# Shaping a minibinder for a phage ABA sandwich domain

The target is a phage ABA sandwich domain-containing protein, possibly just one domain of it.

Target sequence: MTEQQIIVTLATKVMGWKRYQETDFWFGDNGNLFNSSFWNPMENIADAWMIVEKFKNGDPILRAKFAVLLPVLIYEIEPKDICKAAMKVVEQGGSNSEKGLRVQNHSEHLLG

The site centers on a largely nonpolar stretch of helix and loop, punctuated by an arginine and a lysine. A 74-residue minibinder meets it with helices 1 and 3.

Starting binder: NKAFKILSELVKKVKEFFQDFLDSESEKTIKKFEKAVEDLKEFLENNDFDKFLVDQVYSFIDRLKDLLDDVINN

All structures and binding effects here are computed, and none has been tested by experiment. Each mutant is built from, and compared with, the current lead, the best design so far. Mutations always refer to the binder.

## 1. Q19M/L22I/L67N

In the starting design, Q19 touches target V68, L22 touches target A64 and K65, and L67 touches target R63 and A64. Predicted binding is reduced, and the mutations are dropped. No reliable complex emerges. Polar asparagine may suit target A64 poorly, but the three effects cannot be separated.

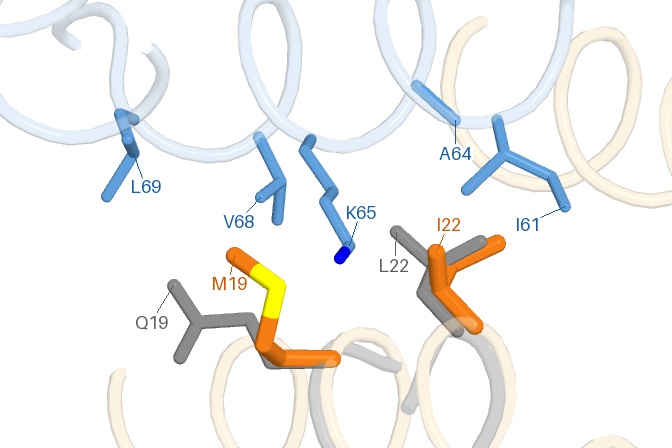
L22I and Q19M overlaid on the lead's pose near target A64, K65 and V68, with old side chains gray, new ones orange and target residues blue. Throughout, dashed lines are the polar contacts of just the one model drawn; the description keeps to bonds found in a majority of the models.

## 2. Q19M

Q19, on helix 1, rests against target V68. Changing it alone improves predicted binding, and this mutant becomes the current lead. The binder shifts, and M19 meets target K65 and L69, although binder Q56 loses a hydrogen bond to the target I74 backbone. Flexible, nonpolar methionine probably suits leucine and the hydrocarbon stem of lysine.

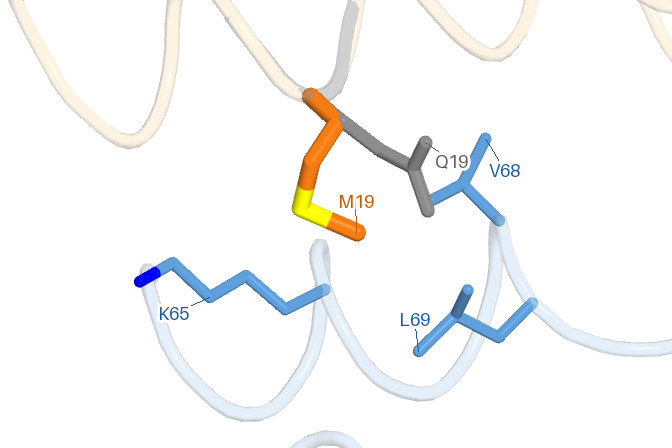
Q19M near target K65, V68 and L69, with the old binder overlaid on the new pose.

## 3. F18D/M19L/L67T

F18 covers target A64 and V68, M19 touches target K65 and L69, and L67 touches target A64. The predicted effect is strongly negative, with no dependable pose. One likely contributor is aspartate, which replaces a ring with a charge beside nonpolar surface.

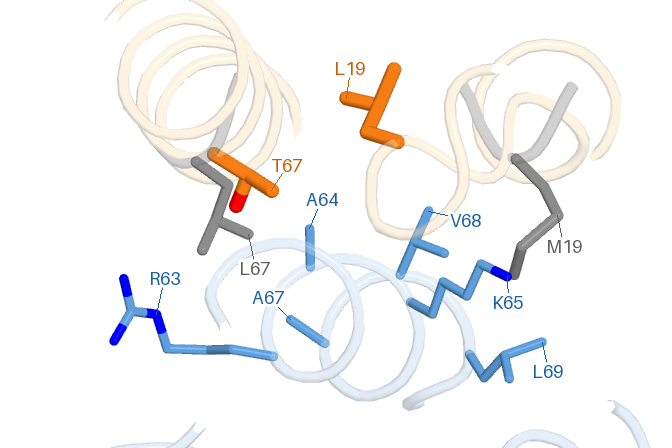
M19L and L67T overlaid on the lead's pose near target A64, K65 and L69.

## 4. L67W

L67, on helix 3, lies against target A64. The tryptophan mutant underperforms in silico. The pose moves, W67 contacts target A67 and V68 instead, and binder M19 and F60 also reach that valine. The large ring probably cannot occupy leucine's place without displacing the helix.

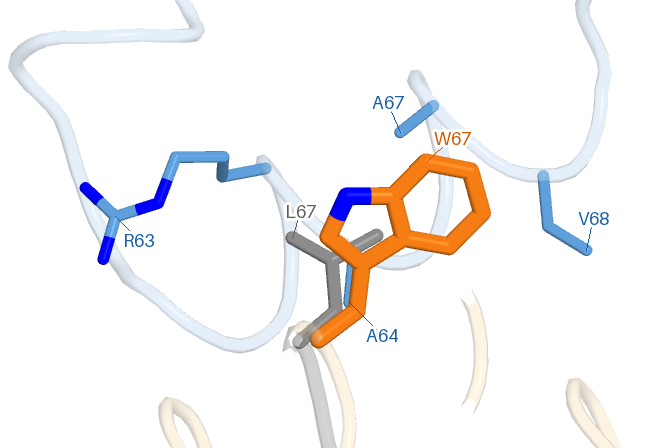
L67W beside target A64, A67 and V68.

## 5. E34Y/D69N/V71S

E34 and D69 make no lasting target contact, whereas V71 sits against target P60 and I61. Predicted binding is greatly reduced. Y34 and N69 remain uninvolved, S71 only grazes valine's partners, and binder M19 loses target L69. Small, polar serine plausibly leaves a hydrophobic patch uncovered, though the other mutations may contribute.

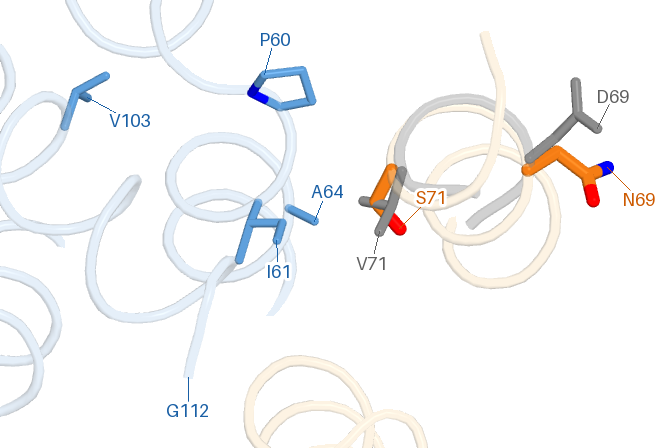
V71S and D69N with target residues including P60 and I61.

## 6. D23N/Q56E/F60Y

D23 forms a salt bridge with target K65, Q56 touches target L73, and F60 touches target V72. This mutant is predicted to bind more tightly and becomes the current lead. N23 hydrogen-bonds to target K65, and E56 retains target L73. Y60 keeps target V72 and adds a hydrogen bond to the target V68 backbone. That bond may help, but the gain belongs to the set.

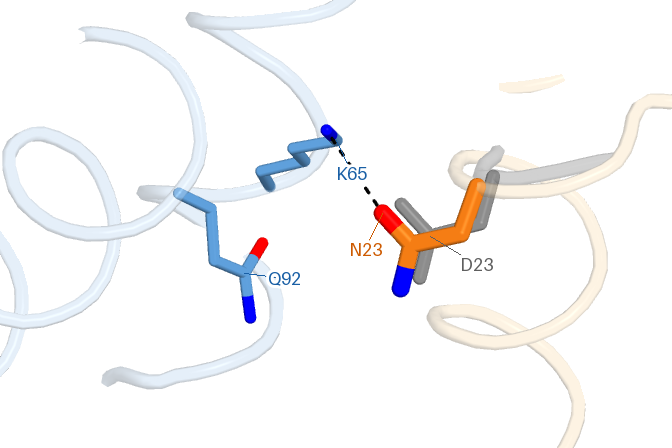
D23N beside target K65 and Q92.

## 7. S8K/L22A/E42D

S8 and E42 have no persistent target partners, while L22 touches target A64 and K65. The predicted effect is positive, so all three mutations are kept. A22 retains target K65, and D42 remains uninvolved. The binder repositions, bringing its F4 against target L110 and L111 and its L7 against L111, while K8 brushes both leucines. Binder Y60 loses its backbone hydrogen bond. The smaller alanine may let helix 1 settle toward the target's C-terminal tail.

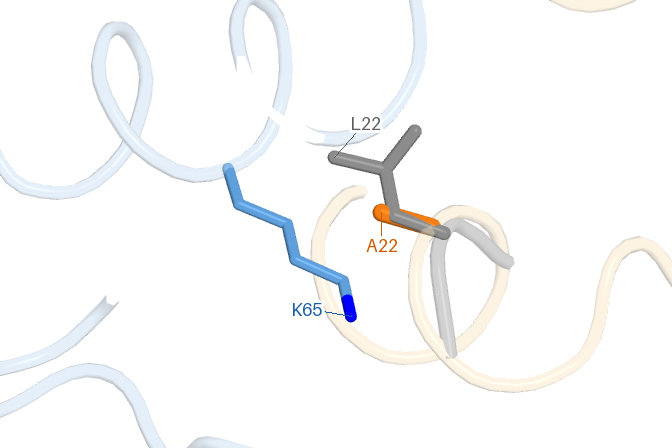
L22A near target K65, with the old binder overlaid on the new pose.

## 8. M19L/L67W/D70Y

M19 now touches target K65, V68, L69, L101 and V103. L67 meets target R63 and A64, and D70 forms a salt bridge with that arginine. Predicted binding falls sharply, and the model finds no convincing complex. Tryptophan was already unfavorable alone, and removing the salt bridge and methionine's reach may compound the problem.

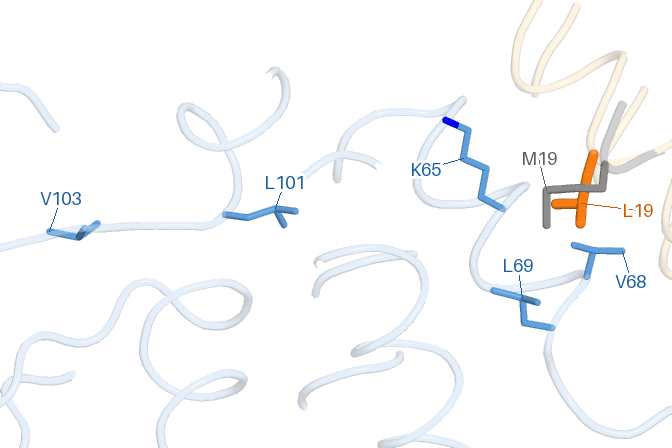
M19L among target K65, V68, L69, L101 and V103.

## 9. F18T/E56D/Y60Q

F18 contacts target A64 and V68, E56 contacts target L73, and Y60 contacts target V72. The mutant badly underperforms in silico, and its placement is uncertain. Removing two rings and shortening a third side chain probably leaves too little to cover this hydrophobic stretch.

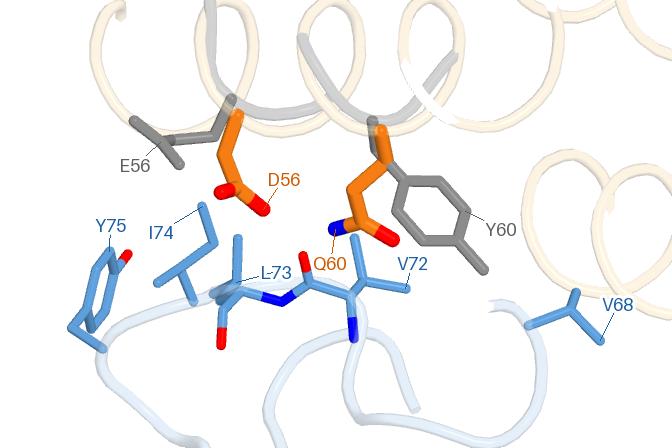
Y60Q and E56D overlaid on the lead's pose near target V72 and L73.

## 10. Y60F

Y60 lies against target V72, and this mutation removes only its hydroxyl. The mutant is predicted to bind much more weakly. In a shifted pose, F60 touches target V68 and V72, while binder F4 and L7 lose the tail leucines. The hydroxyl may help orient the binder, but the current lead shows no Y60 hydrogen bond, so the contacts leave the mechanism unclear.

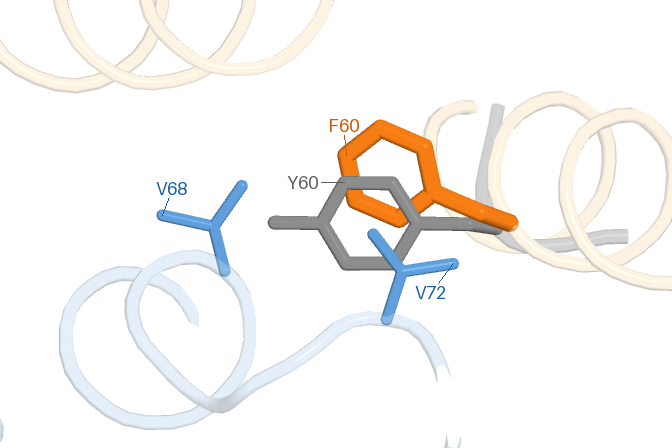
Y60F near target V68 and V72, with the old binder overlaid on the new pose.

## 11. F4W/E16K/E25R

F4 touches target L110 and L111, E16 grazes target V103, and E25, in a loop, touches target I61. Predicted binding is essentially unchanged, and the current lead stays. W4 keeps both leucines, K16 has no lasting partner, and R25 just brushes target I61. Binder Y60 regains its backbone hydrogen bond, while binder M19 loses target L101 and V103. Gains and losses may cancel.

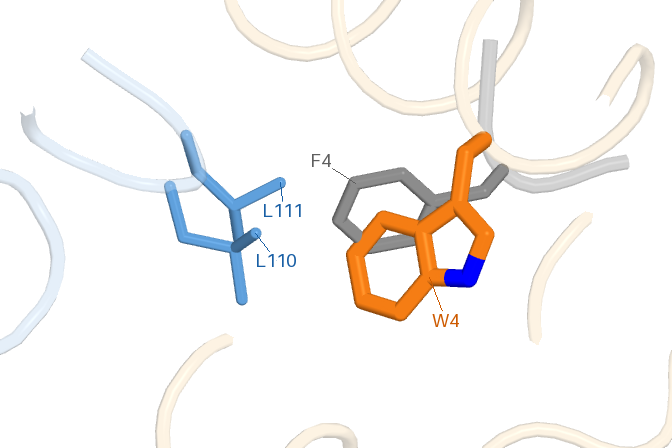
F4W beside target L110 and L111.

## 12. N23Y/E25M/F52V

N23 hydrogen-bonds to target K65, Q92 and the L101 backbone. E25 touches target I61, and F52 touches target Y75. The predicted effect is strongly negative, with no trustworthy pose. Tyrosine probably cannot reproduce asparagine's compact polar network, and valine may be too short to replace the ring.

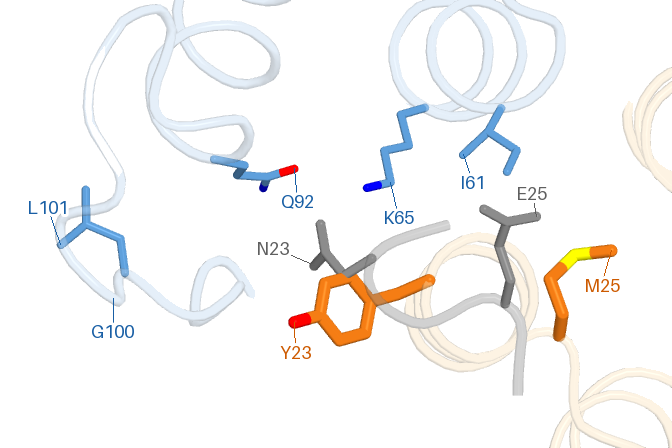
N23Y and E25M near target I61, K65, Q92 and L101.

## 13. F52I/V71E

F52 meets target Y75 at one end of the site, and V71 meets target P60 and I61 at the other. Predicted binding is much reduced, and the binder cannot be placed reliably. Losing an aromatic pairing and putting a charge against nonpolar residues are both plausible causes.

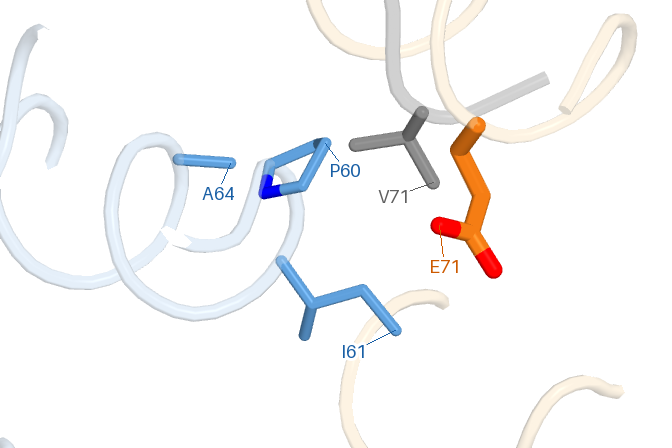
V71E near target P60, I61 and A64.

## 14. F4W/F18Y/Y60M

F4 touches target L110 and L111, F18 touches target A64 and V68, and Y60 touches target V72. The mutant underperforms by a wide margin in silico, yielding no credible complex. Since W4 was tolerated in mutant 11, suspicion falls on the added hydroxyl at 18 or the lost tyrosine at 60.

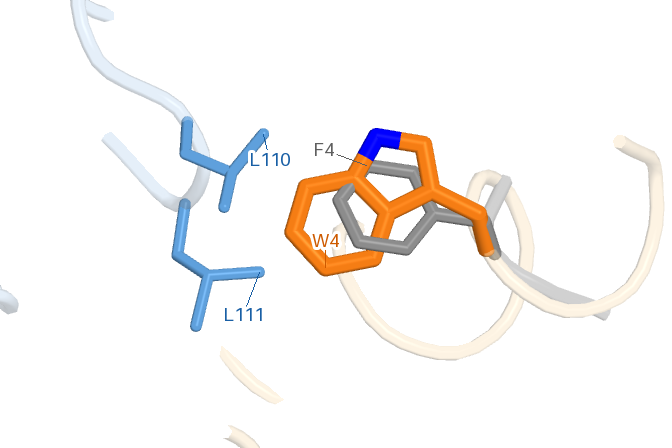
F4W overlaid on the lead's pose near target L110 and L111.

## 15. F4P/E25P

F4 rests against target L110 and L111, and E25 against target I61. Predicted binding is improved, making this the current lead. P4 has no lasting target contact, and P25 only skims target I61. However, binder K8 now engages target L111, and binder K15 and Y60 hydrogen-bond to the target V68 backbone, although binder M19 loses some contacts. Proline restricts the backbone and is often tolerated in loops and first helical turns, so the benefit may be indirect.

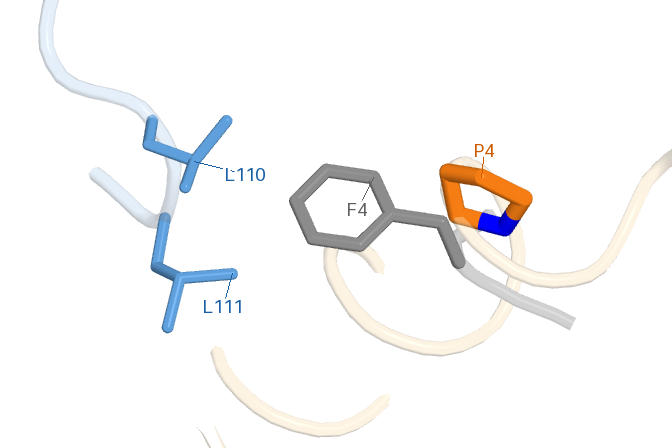
F4P near target L110 and L111.

## 16. A22G

A22 touches target K65 on the inner face of the complex. With glycine, the predicted effect is strongly negative. G22 scarcely reaches target I61 and K65, and binder L7, K8 and L53 all lose target L111. Alanine's methyl group probably matters both as a contact and because glycine makes helices less stable.

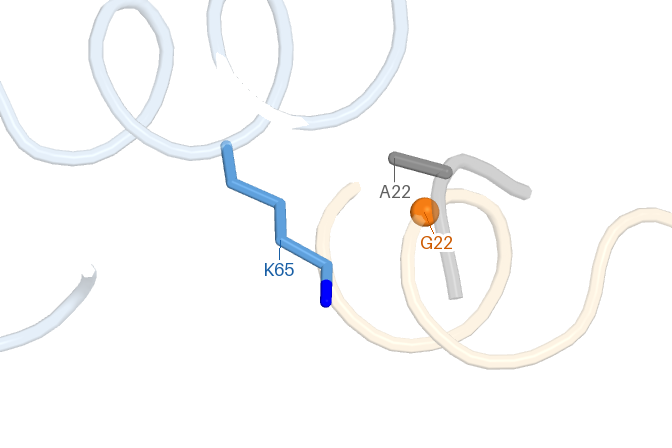
A22G beside target K65.

## 17. K8L/L53M/D70I

K8 touches target L111, L53 touches target L73 and L111, and D70 pairs with target R63. This mutant is predicted to bind more weakly. The pose shifts: L8 loses contact, M53 keeps only target L73, and I70 meets target P60 and A64. The new nonpolar contacts apparently fail to compensate for losing the salt bridge and the tail.

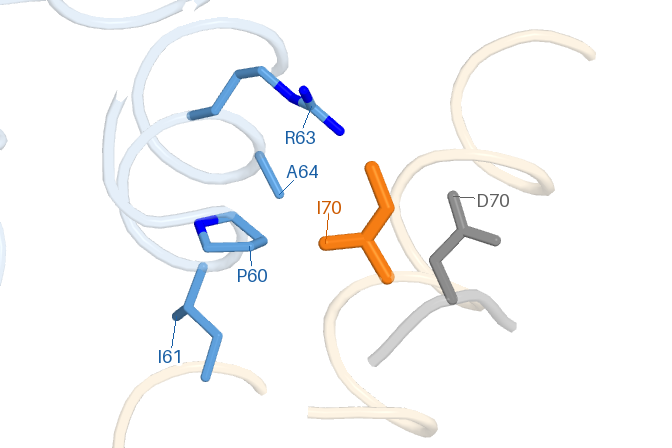
D70I near target P60, R63 and A64, with the old binder overlaid on the new pose.

## 18. F18Y/L53H/L67F

F18 covers target A64 and V68, L53 bridges target L73 and L111, and L67 touches target R63 and A64. Predicted binding drops steeply, and no pose is well supported. Added polarity at 18 and 53, or added bulk at 67, could each disturb the nonpolar fit.

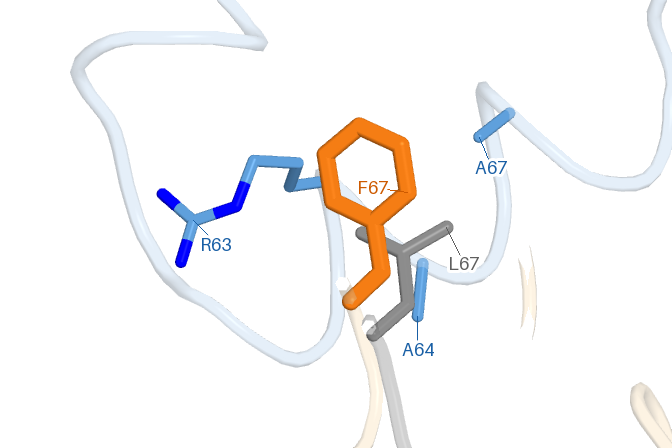
L67F overlaid on the lead's pose near target R63, A64 and A67.

## 19. L7D/L53I/L67F

L7 and L53 both touch target L111, with L53 also meeting target L73. L67 touches target R63 and A64. The mutant underperforms heavily in silico. F67 keeps leucine's partners and adds target A67, but D7 loses contact, I53 only grazes target L73 and Y75, and binder K8 loses target L111. Release of the tail is again a likely contributor.

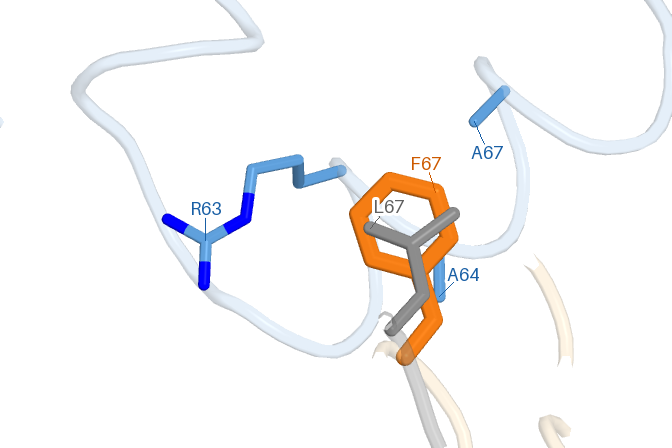
L67F beside target R63, A64 and A67.

## The resulting design

Mutant 15 is the best overall. It carries F4P/S8K/Q19M/L22A/D23N/E25P/E42D/Q56E/F60Y, has a confidently modeled interface and far outperforms the starting design in silico.

Final binder: NKAPKILKELVKKVKEFFMDFANSPSEKTIKKFEKAVEDLKDFLENNDFDKFLVDEVYSYIDRLKDLLDDVINN

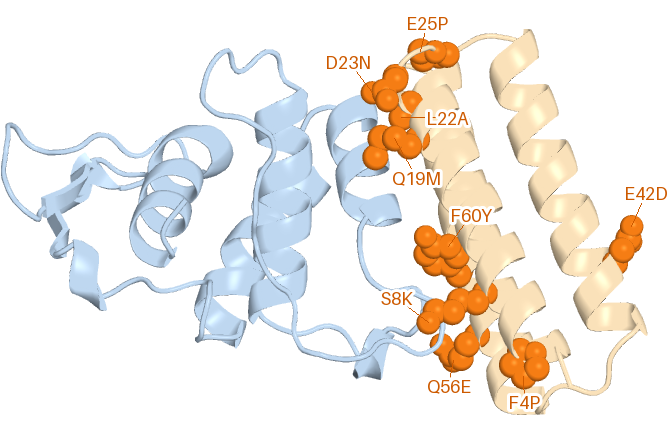
The final complex, with the target pale blue, the binder pale orange and side chains that differ from the start as orange spheres.

## What this target wants

The predictions favor a nonpolar center, with binder F18, L64 and L67 covering target A64 and V68. At the ends, binder V71 meets target P60 and I61, and binder F52 meets target Y75. Binder L7, K8 and L53 hold target L111, a contact lost in several poorer mutants.

Single mutations give the clearest preferences on the binder: flexible methionine over glutamine at 19, alanine over glycine at 22, tyrosine over phenylalanine at 60, and leucine over tryptophan at 67. Polar contacts complete the modeled interface, with binder K15 and Y60 bonding to the target backbone, binder N23 to target K65, and binder D70 to target R63.

The predictions disfavor bulky rings at binder position 67, polar replacements at 7, 18, 53 and 71, and loss of the ring at 52 or the charge at 70. Most of these cautions come from combined mutations and are therefore less certain.